User: One glutamate on the target, a DUF3349 domain-containing protein from Chloroflexota, faces a cluster of arginines on a 94-residue minibinder.

Target: MMPSKENMSEYFQRLLKVLQCAFTVPLWKEEYLPLIYYLYEETDLTEREVAFIVGQLISSNYMDVIHDVSEARTDFEPDENDMEELITRLEGCGFGAWAKDSIGYK

Starting binder: NPPFFFSREERFDLRRLIMFLRFMYRRPERRRRIRELLREVIEEIGDNNRYVYRLLREILRIVERAEEGEEDEEDIEEARRLVEELREYLRRFR

Modelled complex:
């Protein structure tokens, strides 16, 4: 169930490509917290899956990112301008198509 | 059971609509696209869940008045309340 770097399914590989289209690394915490918030709110991804994919995006340890996921769920107050830009970028990079096309293929 | 559950596609579409209403609607150039999305979601879901259907229809009514230039502060507050109510309800289907 838990994806790994070595055995990442096509579902996660395609999501990662969408995220890489939308973002240029390195990302600061102020930049990837809105992404974490959006992913958890918009998809059926678990906290661990969000931490995994964001960790892949930013080349960070899953264990460090899982704490940021908890923060995004509980203490994060999304800024309207940041979210508008985020949604615009993700939609332009095919996030909607990924979500609909990949339903059921974790 | 079935009246309170949405398919994964329906949940995604609802969640996406809510994000657009919360964060994208304030820009006038985005309102037409959001109204179109709202109508599409209403048609997709239909009245399978009458509570959600009613919330969406009320939001649509407000969005349509706004596009005609007739919105006021009470409408804006009501729309925000309705969207938050819908968001809270949908958290049950996480």
């Amino acid at each position: 169930m838990m994806p790994s770097k070595e055995n990442m399914s096509e579902y996660f590989q395609r999501l990662l490509k969408v995220l890489q289209c939308a973002f240029t690394v390195p990302l600061w915490k102020e930049e990837y917290l809105p992404l974490i918030y959006y992913l958890y709110e918009e998809t059926d991804l678990t906290e661990r899956e969000v931490a995994f994919i964001v960790g892949q995006l930013i080349s960070s340890n899953y264990m460090d990112v899982i704490h940021d996921v908890s923060e995004a769920r509980t203490d994060f107050e999304p800024d309207e301008n940041d979210m508008e830009e985020l949604i615009t970028r993700l939609e332009g990079c095919g996030f909607g198509a990924w979500a609909k096309d990949s339903i059921g293929y974790k | 059971n079935p009246p309170f559950f949405f398919s994964r596609e329906e949940r995604f579409d609802l969640r996406r609509l809510i994000m657009f209403l919360r964060f994208m609607y304030r820009r006038p150039e985005r309102r037409r696209r959001i109204r179109e999305l709202l109508r599409e979601v209403i048609e997709e879901i239909g009245d399978n869940n009458r509570y959600v259907y009613r919330l969406l229809r009320e939001i649509l009514r407000i969005v349509e008045r706004a596009e005609e230039g007739e919105e006021d502060e009470e409408d804006i507050e009501e729309a925000r309340r309705l969207v938050e109510e819908l968001r809270e309800y949908l958290r049950r289907f996480r």

How do they meet?

Expert: That glutamate is the target's Glu84. The binder's first helix lies across an acidic surface with hydrophobic patches, while its C-terminus reaches target Tyr40. All structures and binding effects here are computed, not measured.

User: Is the first trial, F23L, R30Q and R87W, expected to raise or lower affinity?

Expert: It is expected to lower it sharply, and no reliable complex emerges. Binder Phe23 normally rests on target Pro78, Met83 and Ile87, while Arg30 and Arg87 pair with target Glu84 and Glu41. The smaller side chain or either lost charge could be responsible.

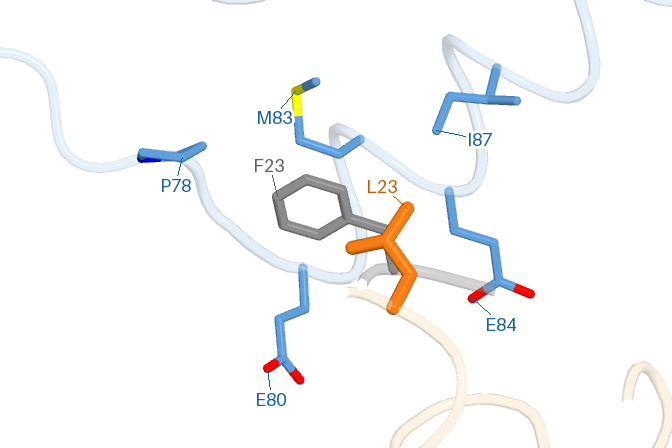
F23L, overlaid on the earlier pose near target Pro78, Met83 and Ile87, with the old side chain gray, the new orange and target residues blue. Only one of the repeated predictions is pictured each time, with dashes for its possible hydrogen bonds; the text counts only contacts that most of the models share.

User: Should R8M, R11F and D13Q bind worse than the running best?

Expert: No, about the same is predicted, so the starting design stays. The binder loses salt bridges to target Asp44 and Lys100, while its Met8 settles against target Ile103 and Gly104. Those bridges may be dispensable, or the new packing may compensate.

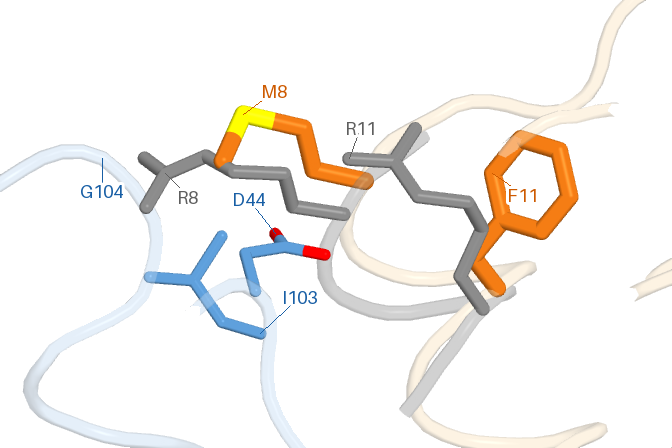
R8M and R11F with target Asp44, Ile103 and Gly104.

User: Would R8P, F12Y and R26K bind less well?

Expert: Yes, far less well in the model. Binder Tyr12 adds a hydrogen bond to target Glu91, but Lys26 lacks the arginine's links to target Asn81 and Glu84, and Phe23 and Met24 leave target Ile87. Proline may also disturb the first helix.

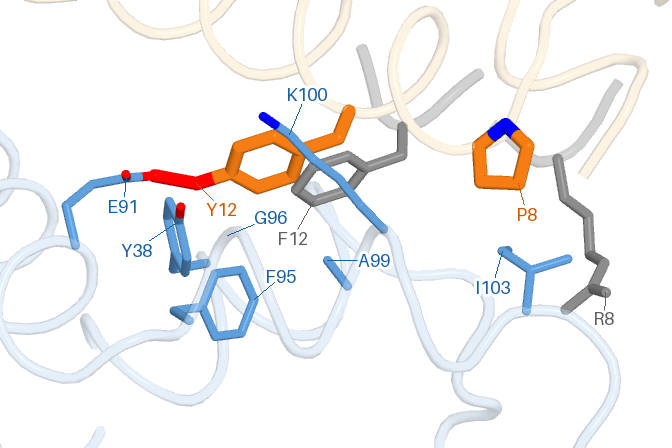
F12Y and R8P with target Glu91, Phe95, Lys100 and Ile103.

User: Does the variant with D13Y, M24H and R87L bind more tightly?

Expert: No, predicted binding is much weaker, with no dependable pose. The mutations remove salt bridges to target Lys100 and Glu41, and replace the flexible methionine lying on target Ile87 with a polar ring. Their effects cannot be separated.

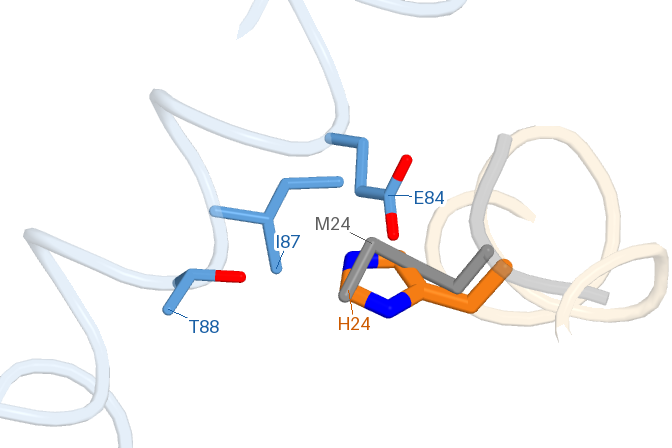
M24H with target Glu84, Ile87 and Thr88.

User: Do M19Q, F23V and R27P make a better or worse binder?

Expert: A far worse one is predicted, and its placement is uncertain. Binder Met19 ordinarily packs against target Tyr37 and Tyr38, and Phe23 against Met83, so polar or shorter replacements probably weaken the hydrophobic center. Proline also removes Arg27's salt bridge to target Glu84.

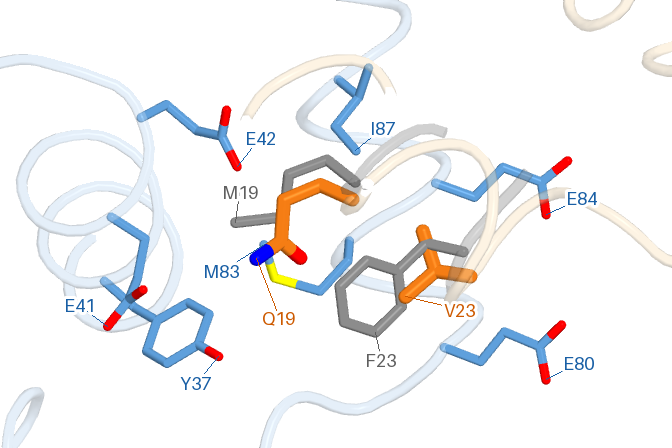
M19Q and F23V with target Tyr37, Glu42, Met83 and Ile87.

User: Do R8Y, R15K and R26K leave affinity intact?

Expert: No, computed affinity drops steeply, without a trustworthy pose. Binder Arg15 engages both target Asp44 and the Thr43 backbone. Lysine keeps the charge but may not span both, though the other mutations could also matter.

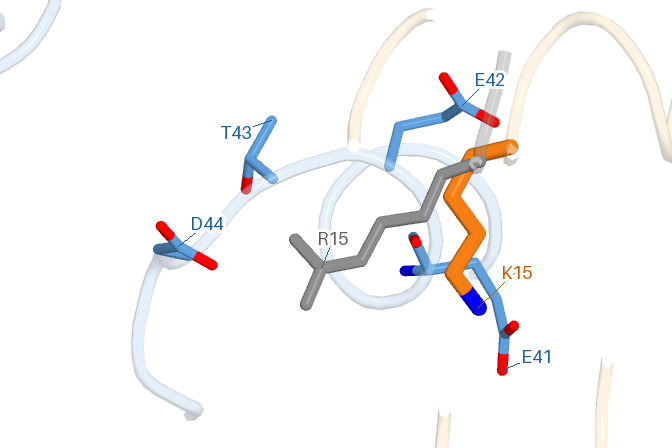
R15K, overlaid on the earlier pose near target Glu42, Thr43 and Asp44.

User: Are R16F, R80K and R94H expected to strengthen or weaken binding?

Expert: They are expected to weaken it greatly, leaving no clear binding mode. Binder Arg16 and Arg80 pair with target Glu91 and Glu80, and Arg94 donates hydrogen bonds to the backbone of target Tyr40, Thr43 and Leu45. Histidine may be too short to reach there.

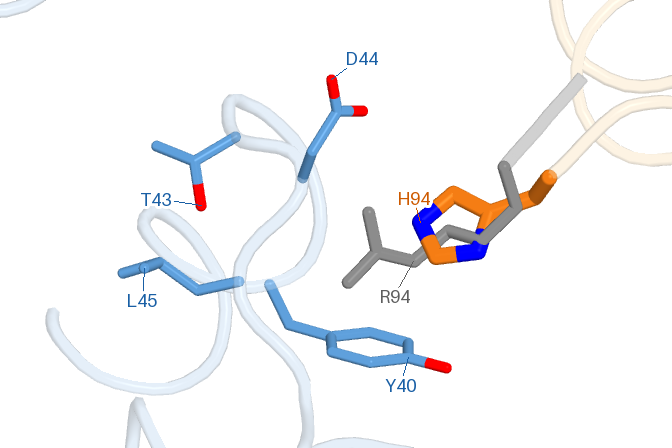
R94H with target Tyr40, Thr43 and Leu45.

User: Should F12Y, R26K and R94K fall below the running best?

Expert: No, they should bind comparably, though they are not kept. Binder Lys94 preserves the backbone hydrogen bonds, and Lys26 reaches target Asn81 and Glu84. Since F12Y and R26K are tolerated here, suspicion for their earlier setback falls on R8P.

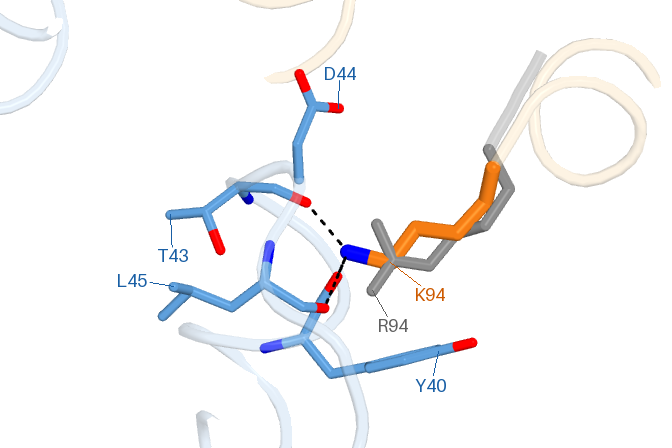
R94K with target Tyr40, Thr43 and Leu45.

User: Would R16K, F20R and R80Q hold the target less well?

Expert: Yes, much less well by prediction, and the pose is unresolved. Binder Phe20 covers target Ile87 and Glu91, packing that arginine may not reproduce. Glutamine also gives up the charge paired with target Glu80.

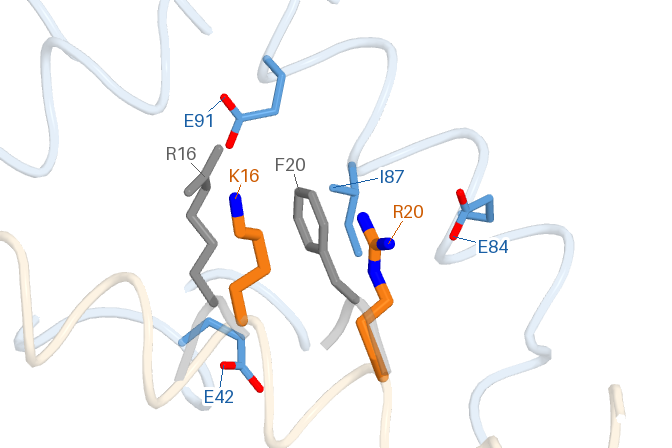
F20R and R16K with target Glu42, Ile87 and Glu91.

User: Is binding tighter with E9Q, M24I and R94V?

Expert: No, it is modelled as far weaker, with no credible complex. Binder Glu9 only grazes the target, so the others are likelier causes. Valine's side chain cannot hydrogen-bond to the target backbone, and branched isoleucine may fit poorly beside target Ile87.

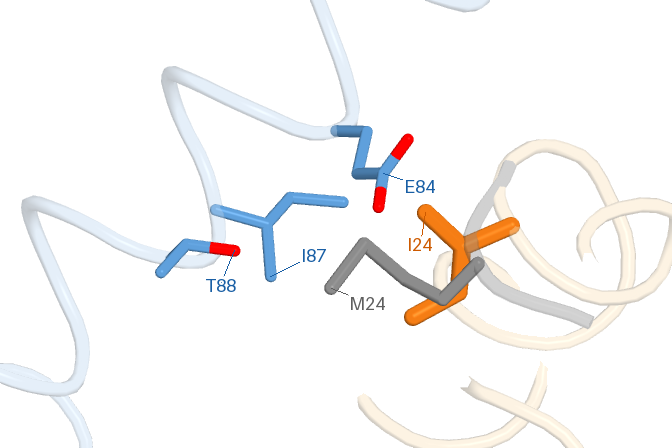
M24I with target Glu84, Ile87 and Thr88.

User: Is the binder better or worse with F20V, F23M and R26D?

Expert: Much worse, the predictions say, and it finds no convincing position. The aromatic rings over target Ile87 disappear, and aspartate probably brings repulsion where arginine paired with target Glu80 and Glu84.

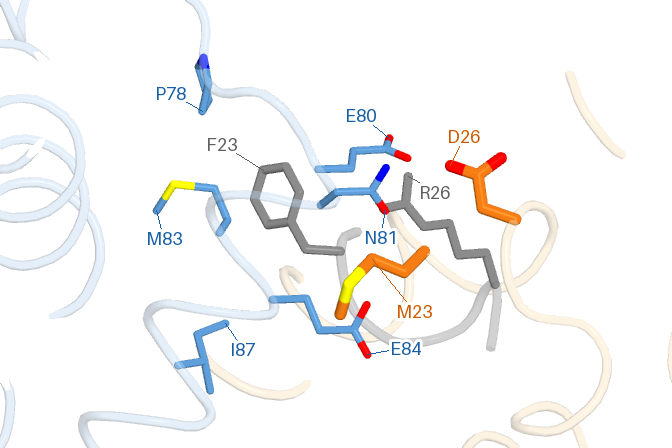
F23M and R26D with target Glu80, Met83, Glu84 and Ile87.

User: Does affinity survive F20M, R27Y and R94K?

Expert: No, predicted affinity falls heavily, and the pose is unreliable. R94K has been tolerated before, which points toward losing binder Phe20's ring over target Ile87, Arg27's salt bridge to target Glu84, or both.

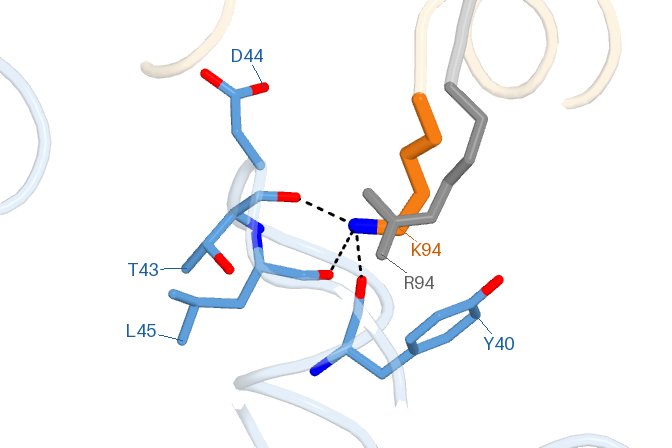
R94K with target Tyr40, Thr43, Asp44 and Leu45.

User: Are R8K, R22K and R87N expected to enhance or reduce affinity?

Expert: They are expected to reduce it. Binder Lys8 finds target Ile103, but the shorter side chains at 22 and 87 lose their hydrogen bonds to target Tyr37, and the salt bridge to Glu41 goes too. Reach seems to matter here.

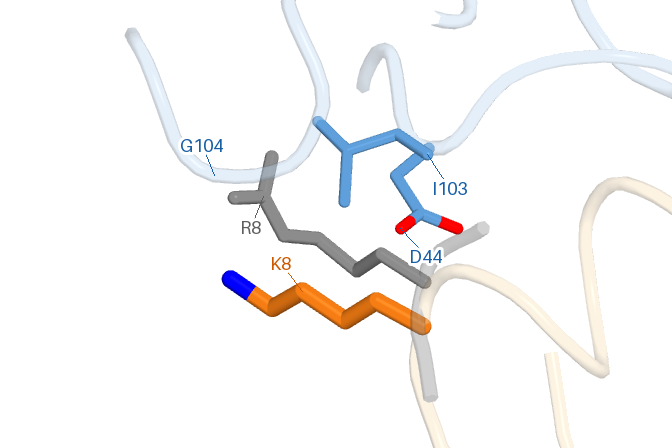
R8K with target Asp44, Ile103 and Gly104.

User: Should E10V, F20Y and M24R bind worse than the running best?

Expert: No, they should bind better, and this becomes the running best. Binder Tyr20 keeps the ring on target Ile87 and adds a hydrogen bond to Glu91, although Arg16 loses its bridge there. Arg24 packs as methionine did, while pairing with target Glu84 and hydrogen-bonding to its backbone and Thr88. Val10 makes no lasting contact. Adding polar bonds while retaining packing plausibly explains the gain, but no mutation is isolated.

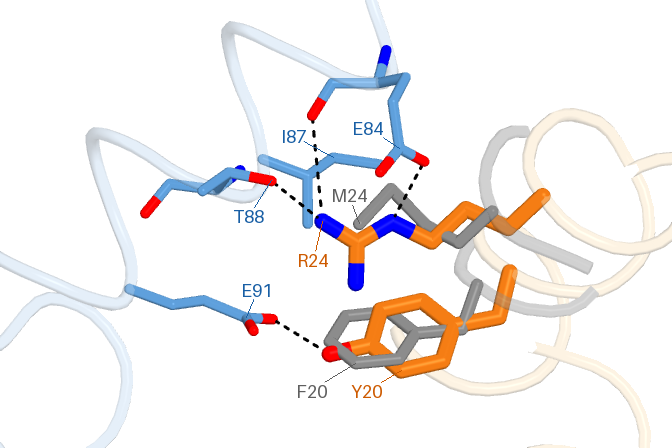
M24R and F20Y with target Glu84, Ile87, Thr88 and Glu91.

User: Would adding F12Y, E43R and R94K loosen binding?

Expert: No, it is predicted to stay about level, so they are not retained. Binder Tyr12 occupies phenylalanine's patch on target Phe95, Gly96, Ala99 and Lys100. Lys94 holds the same backbone groups as arginine, and Arg43 has no stable target partner.

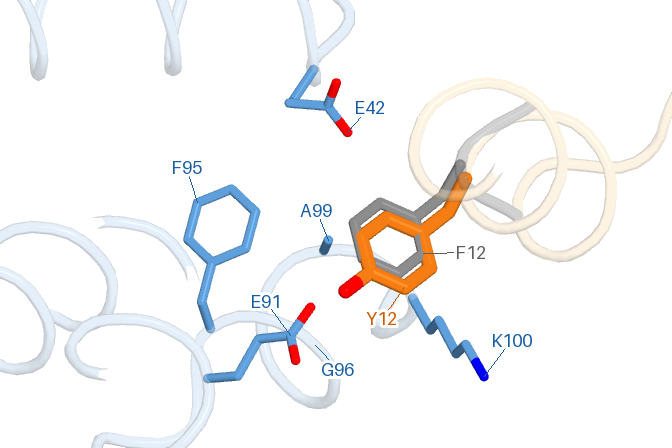
F12Y with target Phe95, Gly96, Ala99 and Lys100.

User: Do P3F, E44Q and R94K give tighter binding?

Expert: Yes, tighter in the prediction, and they join the running best. The contacts explain little: binder Phe3 just brushes target Asp44, Gln44 stays out of contact, and Lys94 keeps the backbone bonds. Arg8 now packs against target Tyr105, but it also did in the previous trial. Removing a negative charge might help against this acidic target.

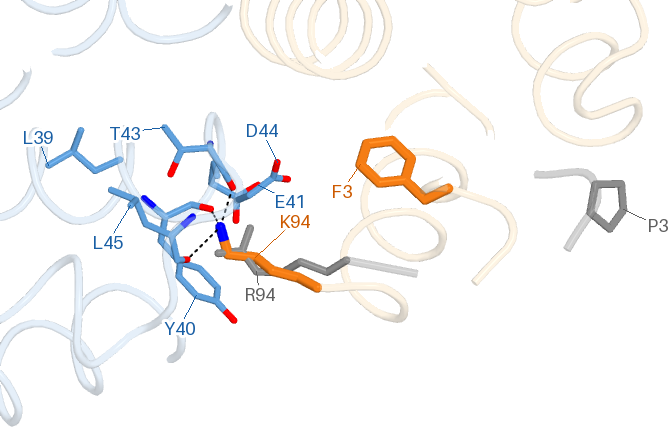
R94K and P3F with target Tyr40, Thr43, Asp44 and Leu45.

User: Do Y20F, R91K and K94P yield a better or worse binder?

Expert: A much worse one is predicted, with no settled pose. Proline cannot replace lysine's hydrogen bonds to the target backbone, and phenylalanine lacks the hydroxyl that meets target Glu91. Position 91 stays positive, having sat near target Arg73. Since the starting design docks with Phe20, K94P is the stronger suspect.

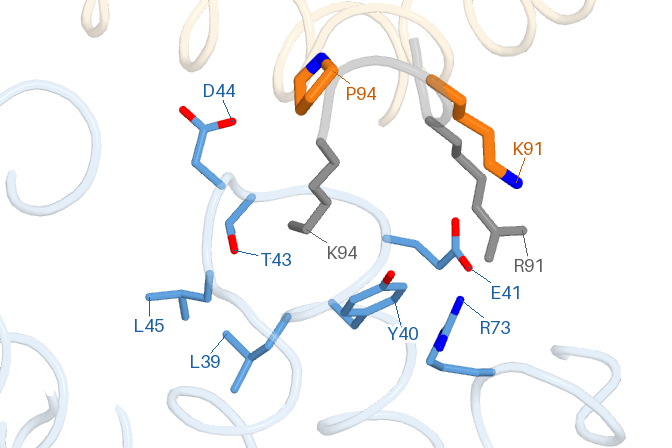
K94P and R91K with target Tyr40, Thr43, Leu45 and Arg73.

User: Is affinity preserved with E9M, R24Q and R30K?

Expert: No, modelled affinity drops a long way. Binder Gln24 keeps hydrogen bonds to target Thr88 and the Glu84 backbone, but both it and Lys30 lose the salt bridges to Glu84. Met9 and Phe12 meet target Ile103, with Phe12 leaving Phe95 and Gly96. Either the lost pairing or this shift could be costly.

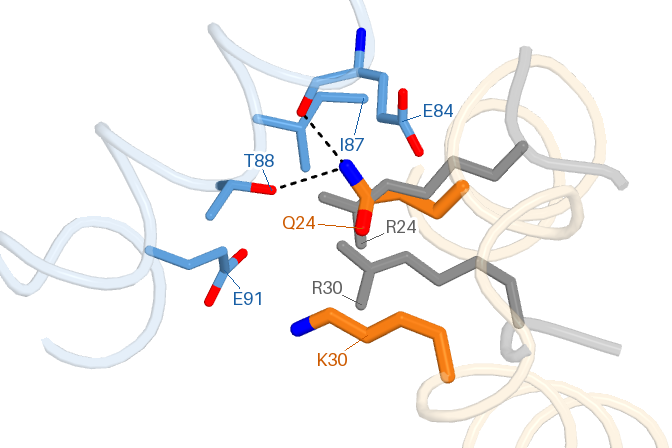
R24Q and R30K with target Glu84, Ile87 and Thr88.

User: Are E9R, R26S and R87Y expected to help or hurt affinity?

Expert: They are expected to hurt it. Binder Arg9 puts positive charge beside target Lys100, and Tyr87 hydrogen-bonds to target Tyr37 and Glu41 but loses the salt bridge. Ser26 gains a hydrogen bond to target Glu80, apparently too little to compensate.

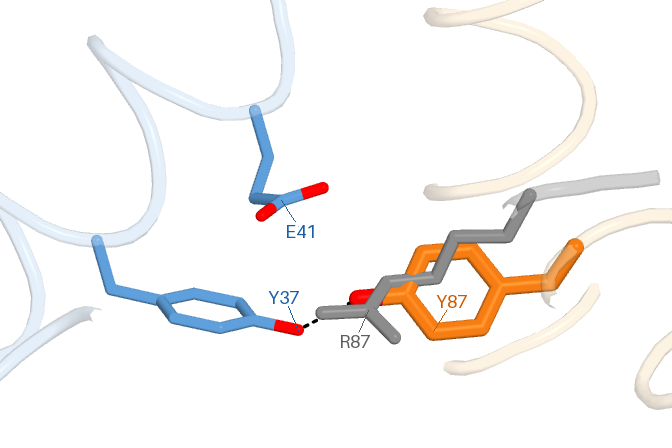
R87Y with target Tyr37 and Glu41.

User: Which design comes out best overall?

Expert: The one carrying P3F, E10V, F20Y, M24R, E44Q and R94K. It is predicted to bind far better than the start, with a confidently modelled interface.

Final binder: NPFFFFSREVRFDLRRLIMYLRFRYRRPERRRRIRELLREVIEQIGDNNRYVYRLLREILRIVERAEEGEEDEEDIEEARRLVEELREYLRRFK

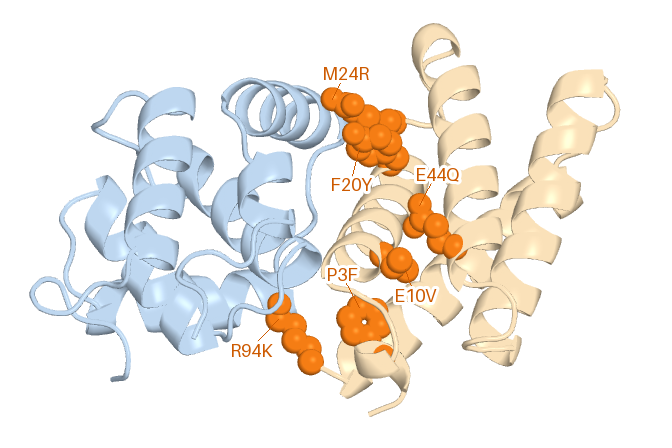
The final complex, with the target pale blue, the binder pale orange and the changed side chains as orange spheres.

User: What does this target want from a binder?

Expert: The predictions favor hydrophobic packing bordered by long, positive side chains, though mutations always come in groups, so individual roles are inferred. Binder position 12 suits phenylalanine or tyrosine against target Phe95 through Lys100. Met19, Tyr20 and Phe23 cover the region around target Met83 and Ile87, with Tyr20 also bonding to Glu91.

Binder Arg24, Arg27 and Arg30 surround target Glu84, Arg15 holds target Asp44, and Arg22 and Arg87 serve target Tyr37, with Arg87 also pairing with Glu41. Position 94 suits lysine or arginine, which reach the backbone of target Tyr40, Thr43 and Leu45.

The predictions argue against losing the rings at 20 and 23, shortening or neutralizing those basic residues, placing proline at the interface, or adding like charges beside target Glu84 or Lys100.